Substitutions in a minibinder against a Cyclobacterium marinum protein

The target is a peptidoglycan binding domain-containing protein from Cyclobacterium marinum.

Target sequence: MTDFEIAYNKVMGHEGGYHAGTGANAADRGGETYKGIARRFHAKWNGWEIIDGLKKESNFPRNLKQHSQLQGSVNDFYKEHFWETNKLGSLRFQQLKNKLFDIGVNMGKATAATFLQRGFNYLCRGNTASKLKVDAVIGAITISRINQLNDNDARHLYNLLNIQQGRHYLNILDNDSSQEAFTRGWIDRLNLINQS

Starting binder, the first baseline: MSESYFKNPGTRALRLEEDKDAIDEELKTIEQLEQLLKNLEFNKENADKYIPPEEREEFLFFTKALIKYVKKKLRRLRRERRRGGGGRR

Folding the sequences together gives this model.
């Protein structure tokens, strides 16, 4: 099992299926989603041609989950958009890859990069010359410095990623109690256990 | 303070169904739903200030979808309040 496959299974293992439209707009084909991939914004994704063919079968949409080529297309989409663009395969620590992939999928790739760089800087013991530029781009300097961490500091950095997510959620909740509907889902997301 | 009116910036199609489920489970009153609706409308109107340009169109699409969901739920609850209120004279 590759490093991407480990992260993908943790993040996407329970994520949705097929939806014919968003909200009350079920008849709008451009509003279709499959496993978080919105046809409106990704109409050229090759999975939509496969899904259109599978719609002709009497067991649609149940036939989607078992279609191996479609599942491979979903994997390729998430690898391209959320793994390769942040160069997660170049990082040494599987738990960091898992968490950064999760943050990227759920909060944005730039947010994941920012949390990584800021989290590393909290471990610099006041040495300003050691700090990363917090520019939301995981480049060669960021990768090199992360990969030089020992296992204990990599574990601390993982926890600092969780703390930054938690800080963001708590800031929202402190200022808007109507969003307490989302608290449990957000906290469950923080508790994702890195099991390699 | 302005970030307090936004849901997680990463909320996309992947999160929409979880958000609907959370709303159904956790928000039971008209007043709770009206407050959430105000927040969602603010997010819609202010996305250009807080959402990166490349993410903005998708964010607005799913924010509008969630607004429609909340409005549908409000209409149902308001009808139920009228029927229940009418029976308690």
């Amino acid at each position: 099992m590759t490093d991407f496959e480990i992260a993908y299974n943790k993040v996407m293992g329970h994520e949705g299926g097929y939806h014919a439209g968003t909200g009350a707009n079920a008849a709008d084909r451009g509003g279709e989603t499959y496993k978080g991939i919105a046809r409106r914004f990704h109409a050229k994704w090759n999975g939509w041609e496969i899904i259109d063919g599978l719609k002709k079968e009497s067991n649609f949409p149940r036939n989607l989950k078992q279609h191996s080529q479609l599942q491979g297309s979903v994997n390729d989409f998430y690898k391209e958009h959320f793994w390769e663009t942040n160069k997660l395969g170049s990082l040494r620590f599987q738990q960091l890859k898992n968490k950064l992939f999760d943050i990227g999928v759920n909060m944005g790739k730039a947010t994941a990069a920012t949390f990584l760089q800021r989290g590393f800087n909290y471990l610099c013991r006041g040495n300003t010359a050691s700090k990363l530029k917090v520019d939301a781009v995981i480049g060669a300097i960021t990768i090199s410095r992360i990969n030089q961490l020992n296992d204990n500091d990599a574990r601390h950095l993982y926890n600092l990623l969780n703390i930054q997510q938690g800080r963001h959620y708590l800031n929202i909740l402190d200022n808007d109690s109507s969003q307490e509907a989302f608290t449990r889902g957000w906290i469950d997301r923080l508790n994702l256990i890195n099991q390699s | 303070m302005s970030e307090s009116y936004f849901k997680n910036p990463g909320t996309r199609a992947l999160r929409l169904e979880e958000d609907k489920d959370a709303i159904d489970e956790e928000l039971k009153t008209i007043e709770q739903l009206e407050q959430l609706l105000k927040n969602l409308e603010f997010n819609k109107e202010n996305a250009d200030k807080y959402i990166p340009p490349e993410e903005r169109e998708e964010f607005l699409f799913f924010t509008k979808a969630l607004i429609k969901y909340v409005k549908k739920k409000l209409r149902r609850l308001r009808r139920e309040r009228r029927r229940g209120g009418g029976g308690r004279r």

Every structure and binding outcome here is a prediction from a modeled interface, not a measurement.

G10S/A22K is predicted to be a large regression from the baseline. Binder G10 has no steady target contact, while A22, in the first helix, rests against target F182. The variant has no reliable pose. A long, charged lysine may fit poorly where a methyl group meets an aromatic ring, though G10S could also contribute.

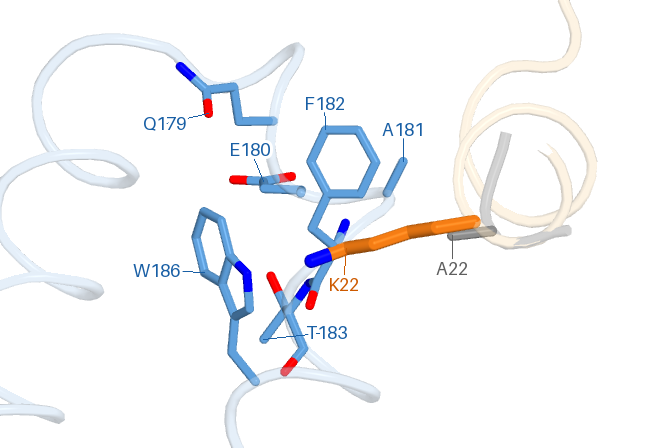
A22K overlaid on the baseline pose near target A181, F182 and W186, with the old side chain gray, the new one orange and target residues blue. Here and below, any dashes link polar atoms that lie close in one sampled model; some don't hold up in repeat predictions, and the text doesn't count them.

The predicted effect of A22N/E58M is that binding gets much weaker. Asparagine puts a polar amide beside target F182, and methionine replaces a third-helix glutamate that lies against target F41. No convincing complex forms. Two losses involving binder A22 suggest that this site has little room.

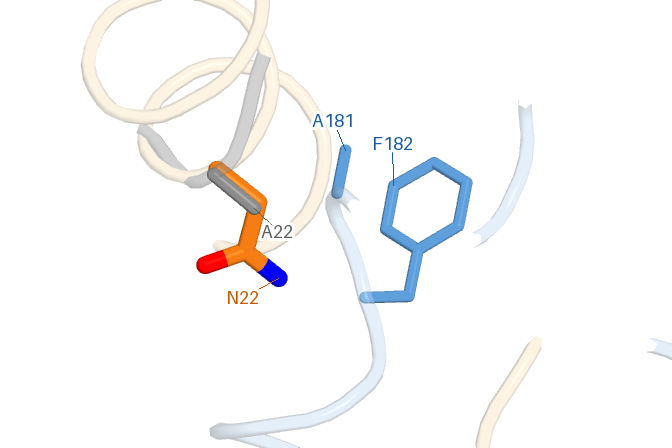
A22N overlaid on the baseline pose beside target A181 and F182.

For predicted binding, the E17L/A22W/F62Y variant is severely impaired. In the baseline, binder E17 contacts target H19, and binder F62 sits on target T33 and A38. The new pose is too uncertain to interpret. Charged, polar and aromatic replacements of A22 have now all accompanied large losses, which points to size, although none is tested alone.

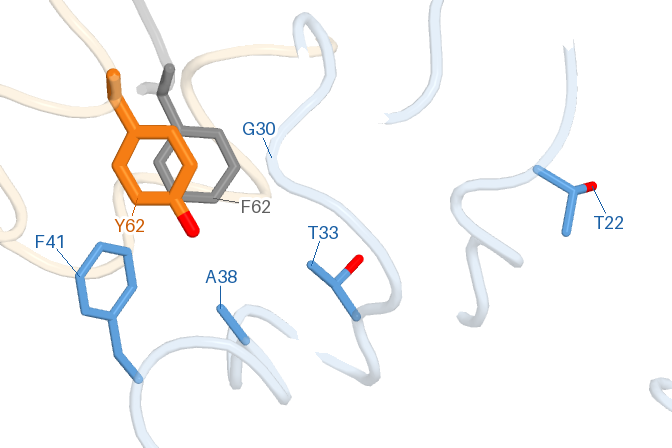
F62Y with target G30, T33, A38 and F41.

Variant L14I/E18Q/E57D shows a large loss in computed affinity and no dependable pose. Binder L14 lies against target M12, E15 and G36, and isoleucine's branch near the backbone may spoil that fit. E57D shortens a side chain that reaches target F41. E18Q removes a negative charge near target E15, but any relief is not enough to rescue the combination.

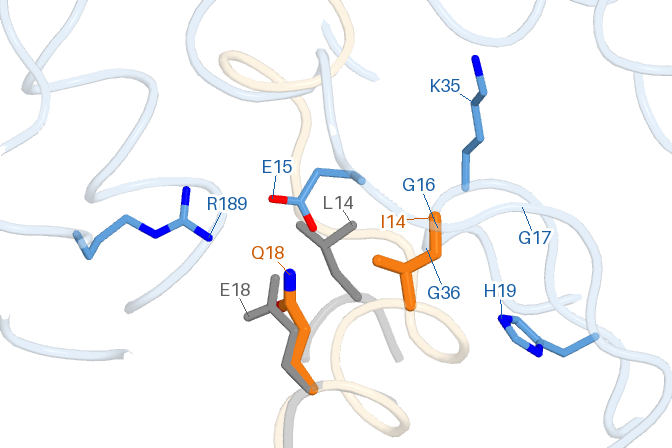
L14I and E18Q overlaid on the baseline pose near target E15, H19, K35 and G36.

S4K/E26G/E55D is predicted to be strongly unfavorable for binding. Binder S4 only grazes target N171, I172 and N175, and binder E55 only brushes target G108. Binder E26, in a loop, contacts target A181 and forms a salt bridge with target R184, which glycine cannot make. With no settled pose, the contacts do not show which substitution is responsible.

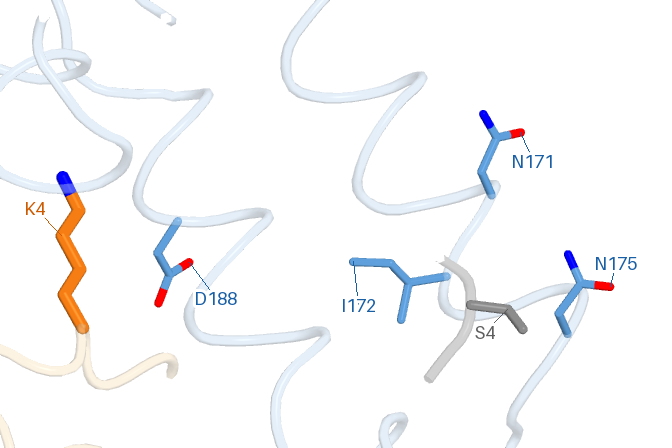
S4K overlaid on the baseline pose near target N171, I172 and N175.

N39K/E57D/E58R falls far below the baseline in predicted binding, without a credible pose. Binder N39, in the second helix, hydrogen-bonds to target D176. Lysine offers a complementary charge but may be too long for that geometry. The other two substitutions alter both binder glutamates lying against target F41, so the damage could come from either patch.

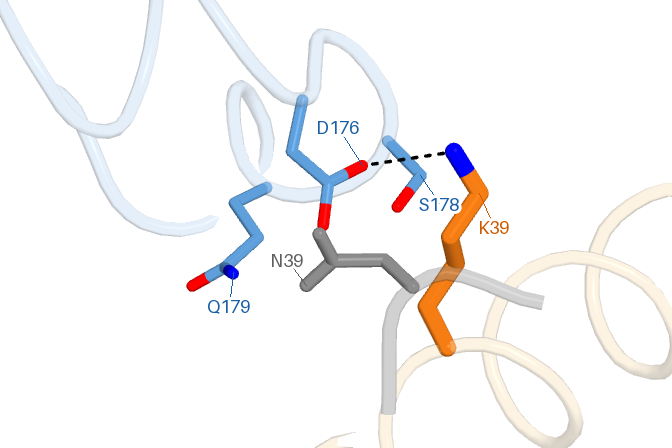
N39K with target D176, S178 and Q179.

With E17H/K28M, binding is expected to get stronger. Binder H17 keeps the glutamate's contact with target H19 and adds a hydrogen bond, plausibly because an imidazole ring can both pack and donate or accept such a bond. Binder M28 lightly touches target S178 and A181, where lysine had no steady contact. Elsewhere, binder L14 gains target V105 and binder L27 loses target A181. Both substitutions enter the baseline.

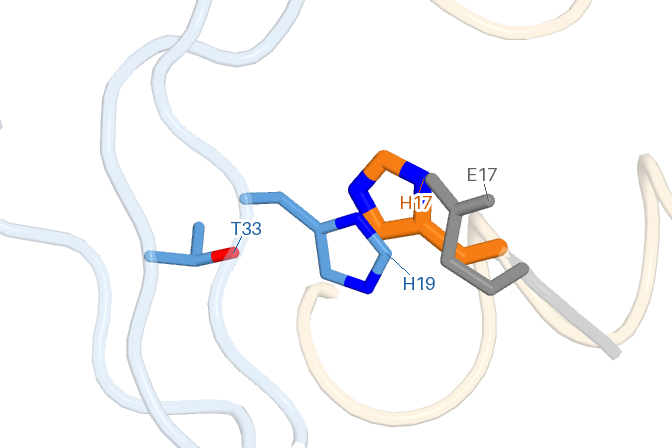
E17H with target H19 and T33.

Predicted binding of the H17N/E55A variant is badly impaired, and its pose is unresolved. Asparagine can still form hydrogen bonds but lacks the ring that binder H17 sets against target H19. Alanine removes the hydrogen bond from binder E55 to the backbone of target K109. Leucine at position 17 also belonged to a variant predicted to bind far more weakly, so histidine may suit this site particularly well.

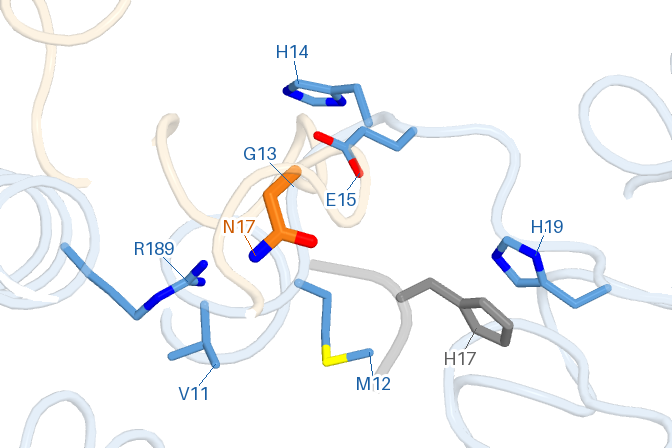
H17N overlaid on the baseline pose near target H14, E15 and H19.

Variant L36N/F61E gives a large drop in modeled affinity. Binder L36 leans on target F182, and binder F61 lies across target R40 and F41. No trustworthy pose remains. Both substitutions trade a hydrophobic side chain for a polar one next to an aromatic ring, and the lost packing probably outweighs any attraction between glutamate and target R40.

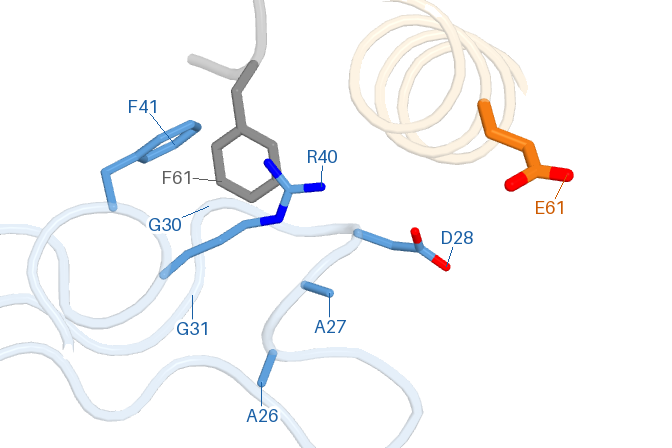
F61E overlaid on the baseline pose near target G30, R40 and F41.

The computed effect of I23T/F61V is highly unfavorable, again with no clear pose. Threonine makes binder position 23 smaller and more polar against target F182. Valine keeps position 61 hydrophobic but covers far less surface than phenylalanine. Hydrophobicity alone may be insufficient beside target R40 and F41, though I23T could also explain the loss.

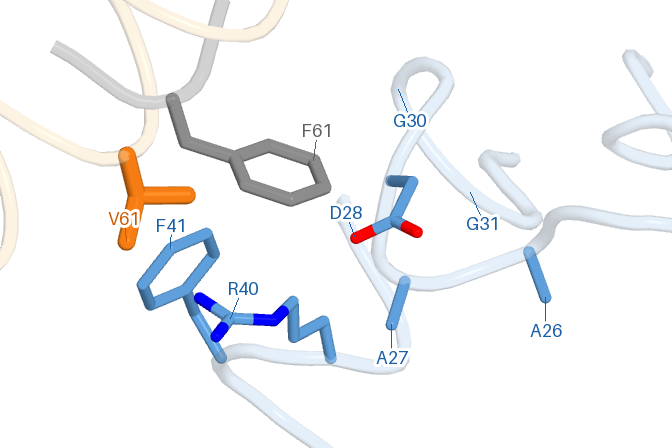
F61V overlaid on the baseline pose near target G30, R40 and F41.

D19N/A65E is a predicted improvement on the baseline. Binder N19 lies against target F182 just as aspartate did, and a neutral amide is probably cheaper to bury there. Neither alanine nor glutamate at binder position 65 steadily contacts the target. Binder R15 gains a salt bridge with target E15, while binder L14 loses target V105. Binder E55 also loses its hydrogen bond to target K109, so that bond appears dispensable. Both substitutions are carried forward.

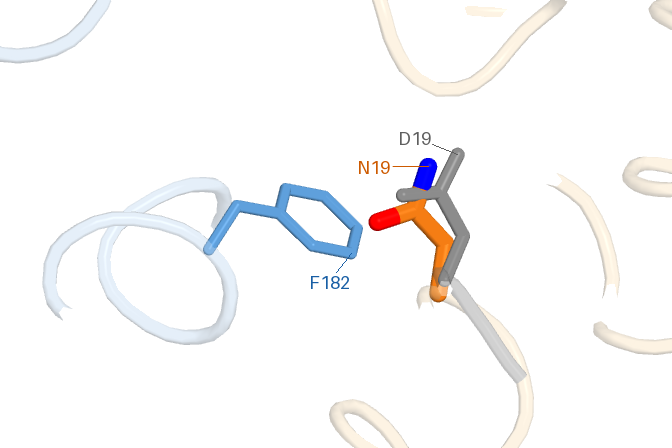
D19N beside target F182.

K7Y/L16Y/E26G is predicted to strengthen binding, and the pose shifts. Binder Y16 rests on target G30, where leucine had no steady contact; a glycine leaves room for a flat ring to approach the backbone. Binder Y7 gives up lysine's hydrogen bonds to target T111 and H168 and only skims target N106. Binder G26 loses the contacts with target A181 and R184, so that salt bridge is not essential here.

Nearby, binder N8 now contacts target N106, T11 hydrogen-bonds to the backbone of target V105, and A13 meets target T33. Contacts from binder N8, P9 and R12 to target Q179, W186 and M107, respectively, disappear. The gain may come from this rearrangement as a whole, and all three substitutions join the baseline.

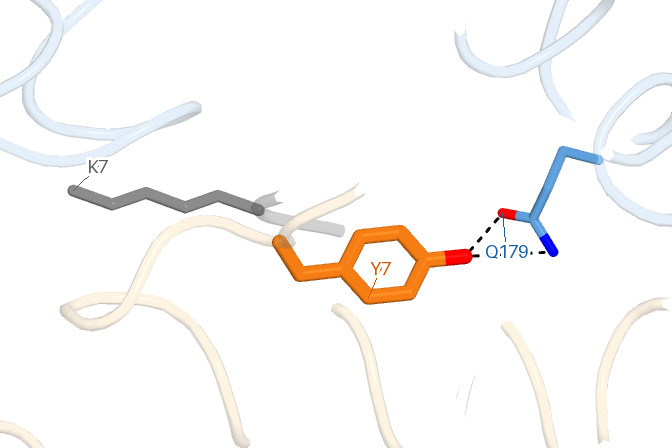
K7Y near target Q179, with the old binder overlaid on the new pose.

In the prediction, Y7P/N8M/K20M leaves binding essentially unchanged. Binder positions 7 and 20 lose faint contacts with target N106 and A27, respectively. Binder M8 loses asparagine's packing and backbone hydrogen bond with target N106. However, binder G10 and T11 now pair backbone to backbone with target N106 and V105, replacing the earlier T11 bond, and binder Q35 bonds to the backbone of target S177. These exchanges appear to balance, and the baseline stays.

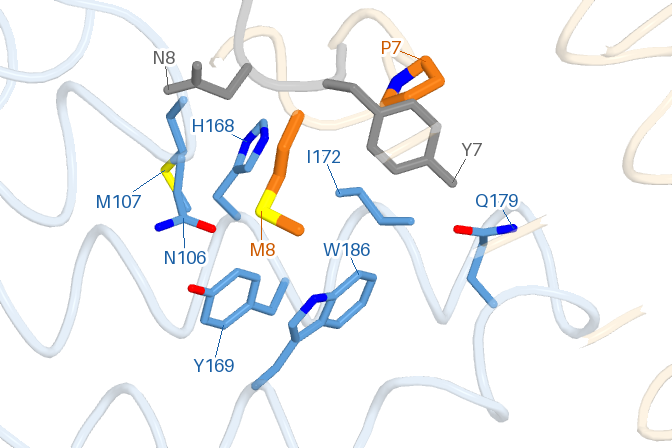
N8M and Y7P near target N106, M107, H168 and I172.

Variant F6I/F62Y shows no clear change in computed affinity. Binder I6 loses a marginal contact with target H168. Binder Y62 preserves the ring's packing on target G30, A38 and F41 and adds a hydrogen bond to the G30 backbone, while binder Y16 and K20 gain contacts with target D28. The extra bonds may only repay the cost of shedding water. Tyrosine is tolerated here, making it a less likely cause of the E17L/A22W/F62Y loss. Neither substitution is kept.

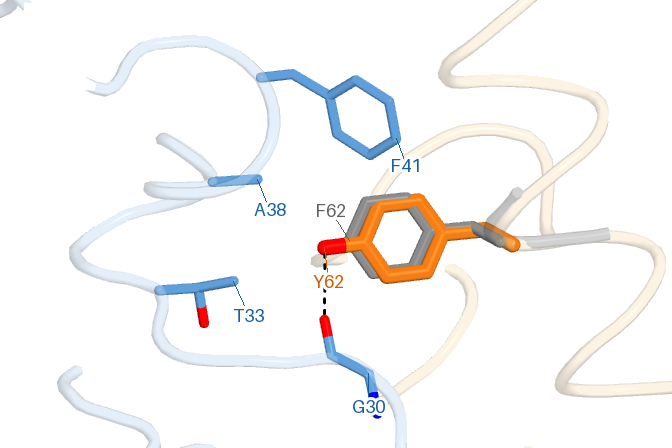
F62Y with target G30, T33, A38 and F41.

N19W/Q32V is predicted to be very unfavorable for binding. Binder W19 touches target S178, Q179 and F182 but loses asparagine's hydrogen bond to Q179. Binder V32 still contacts target S178 but cannot make glutamine's hydrogen bonds to the side chain and backbone of target S177. Binder N8, Y16 and L27 also lose their packing on target N106, G30 and A181, respectively. Added hydrophobic surface seems a poor replacement for these polar contacts.

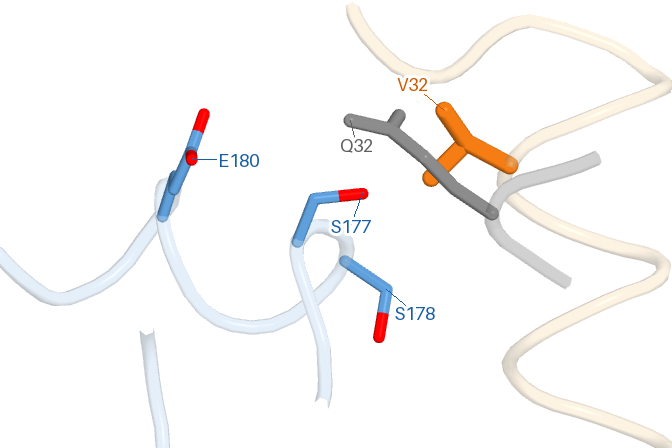
Q32V with target S177, S178 and E180.

The best design carries K7Y/L16Y/E17H/D19N/E26G/K28M/A65E. It has a confidently modeled interface and is predicted to bind far better than the start.

Final binder: MSESYFYNPGTRALRYHENKDAIDEGLMTIEQLEQLLKNLEFNKENADKYIPPEEREEFLFFTKELIKYVKKKLRRLRRERRRGGGGRR

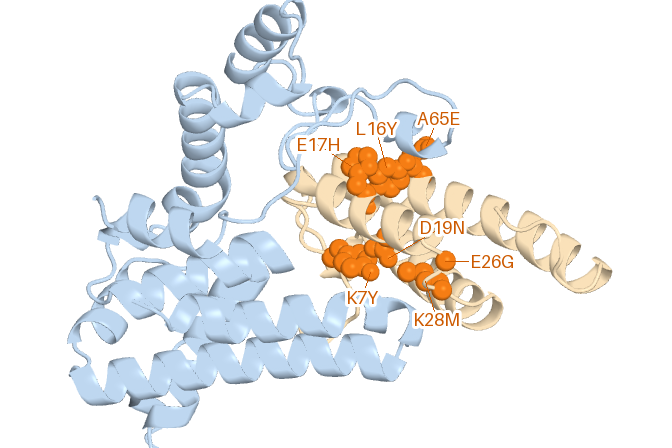
The final complex, with the target pale blue, the binder pale orange and side chains that differ from the start as orange spheres.

The predictions favor a binder that covers two aromatic patches on this target and meets the polar groups around them, though every substitution was tested in combination. At target F182, they favor a small alanine at binder position 22 and a neutral amide at 19 that also bonds to target Q179, with hydrophobic I23 and L36 retained. At target G30, A38, R40 and F41, they favor aromatic rings: tyrosine at binder position 16, phenylalanine at 61, and either at 62, alongside binder E57 and E58.

Between these patches, they favor binder L14 against target E15 and G36, and binder H17 against target H19 and T33. Along target N175 to S178, they favor the hydrogen-bonding amides of binder Q32, Q35 and N39. The binder's N-terminal loop seems more tolerant, provided it still bonds to the backbone at target V105 and N106. The predictions argue against enlarging binder position 22, removing the ring at 17 or 61, and exchanging hydrogen-bonding amides for hydrophobic or long, charged side chains.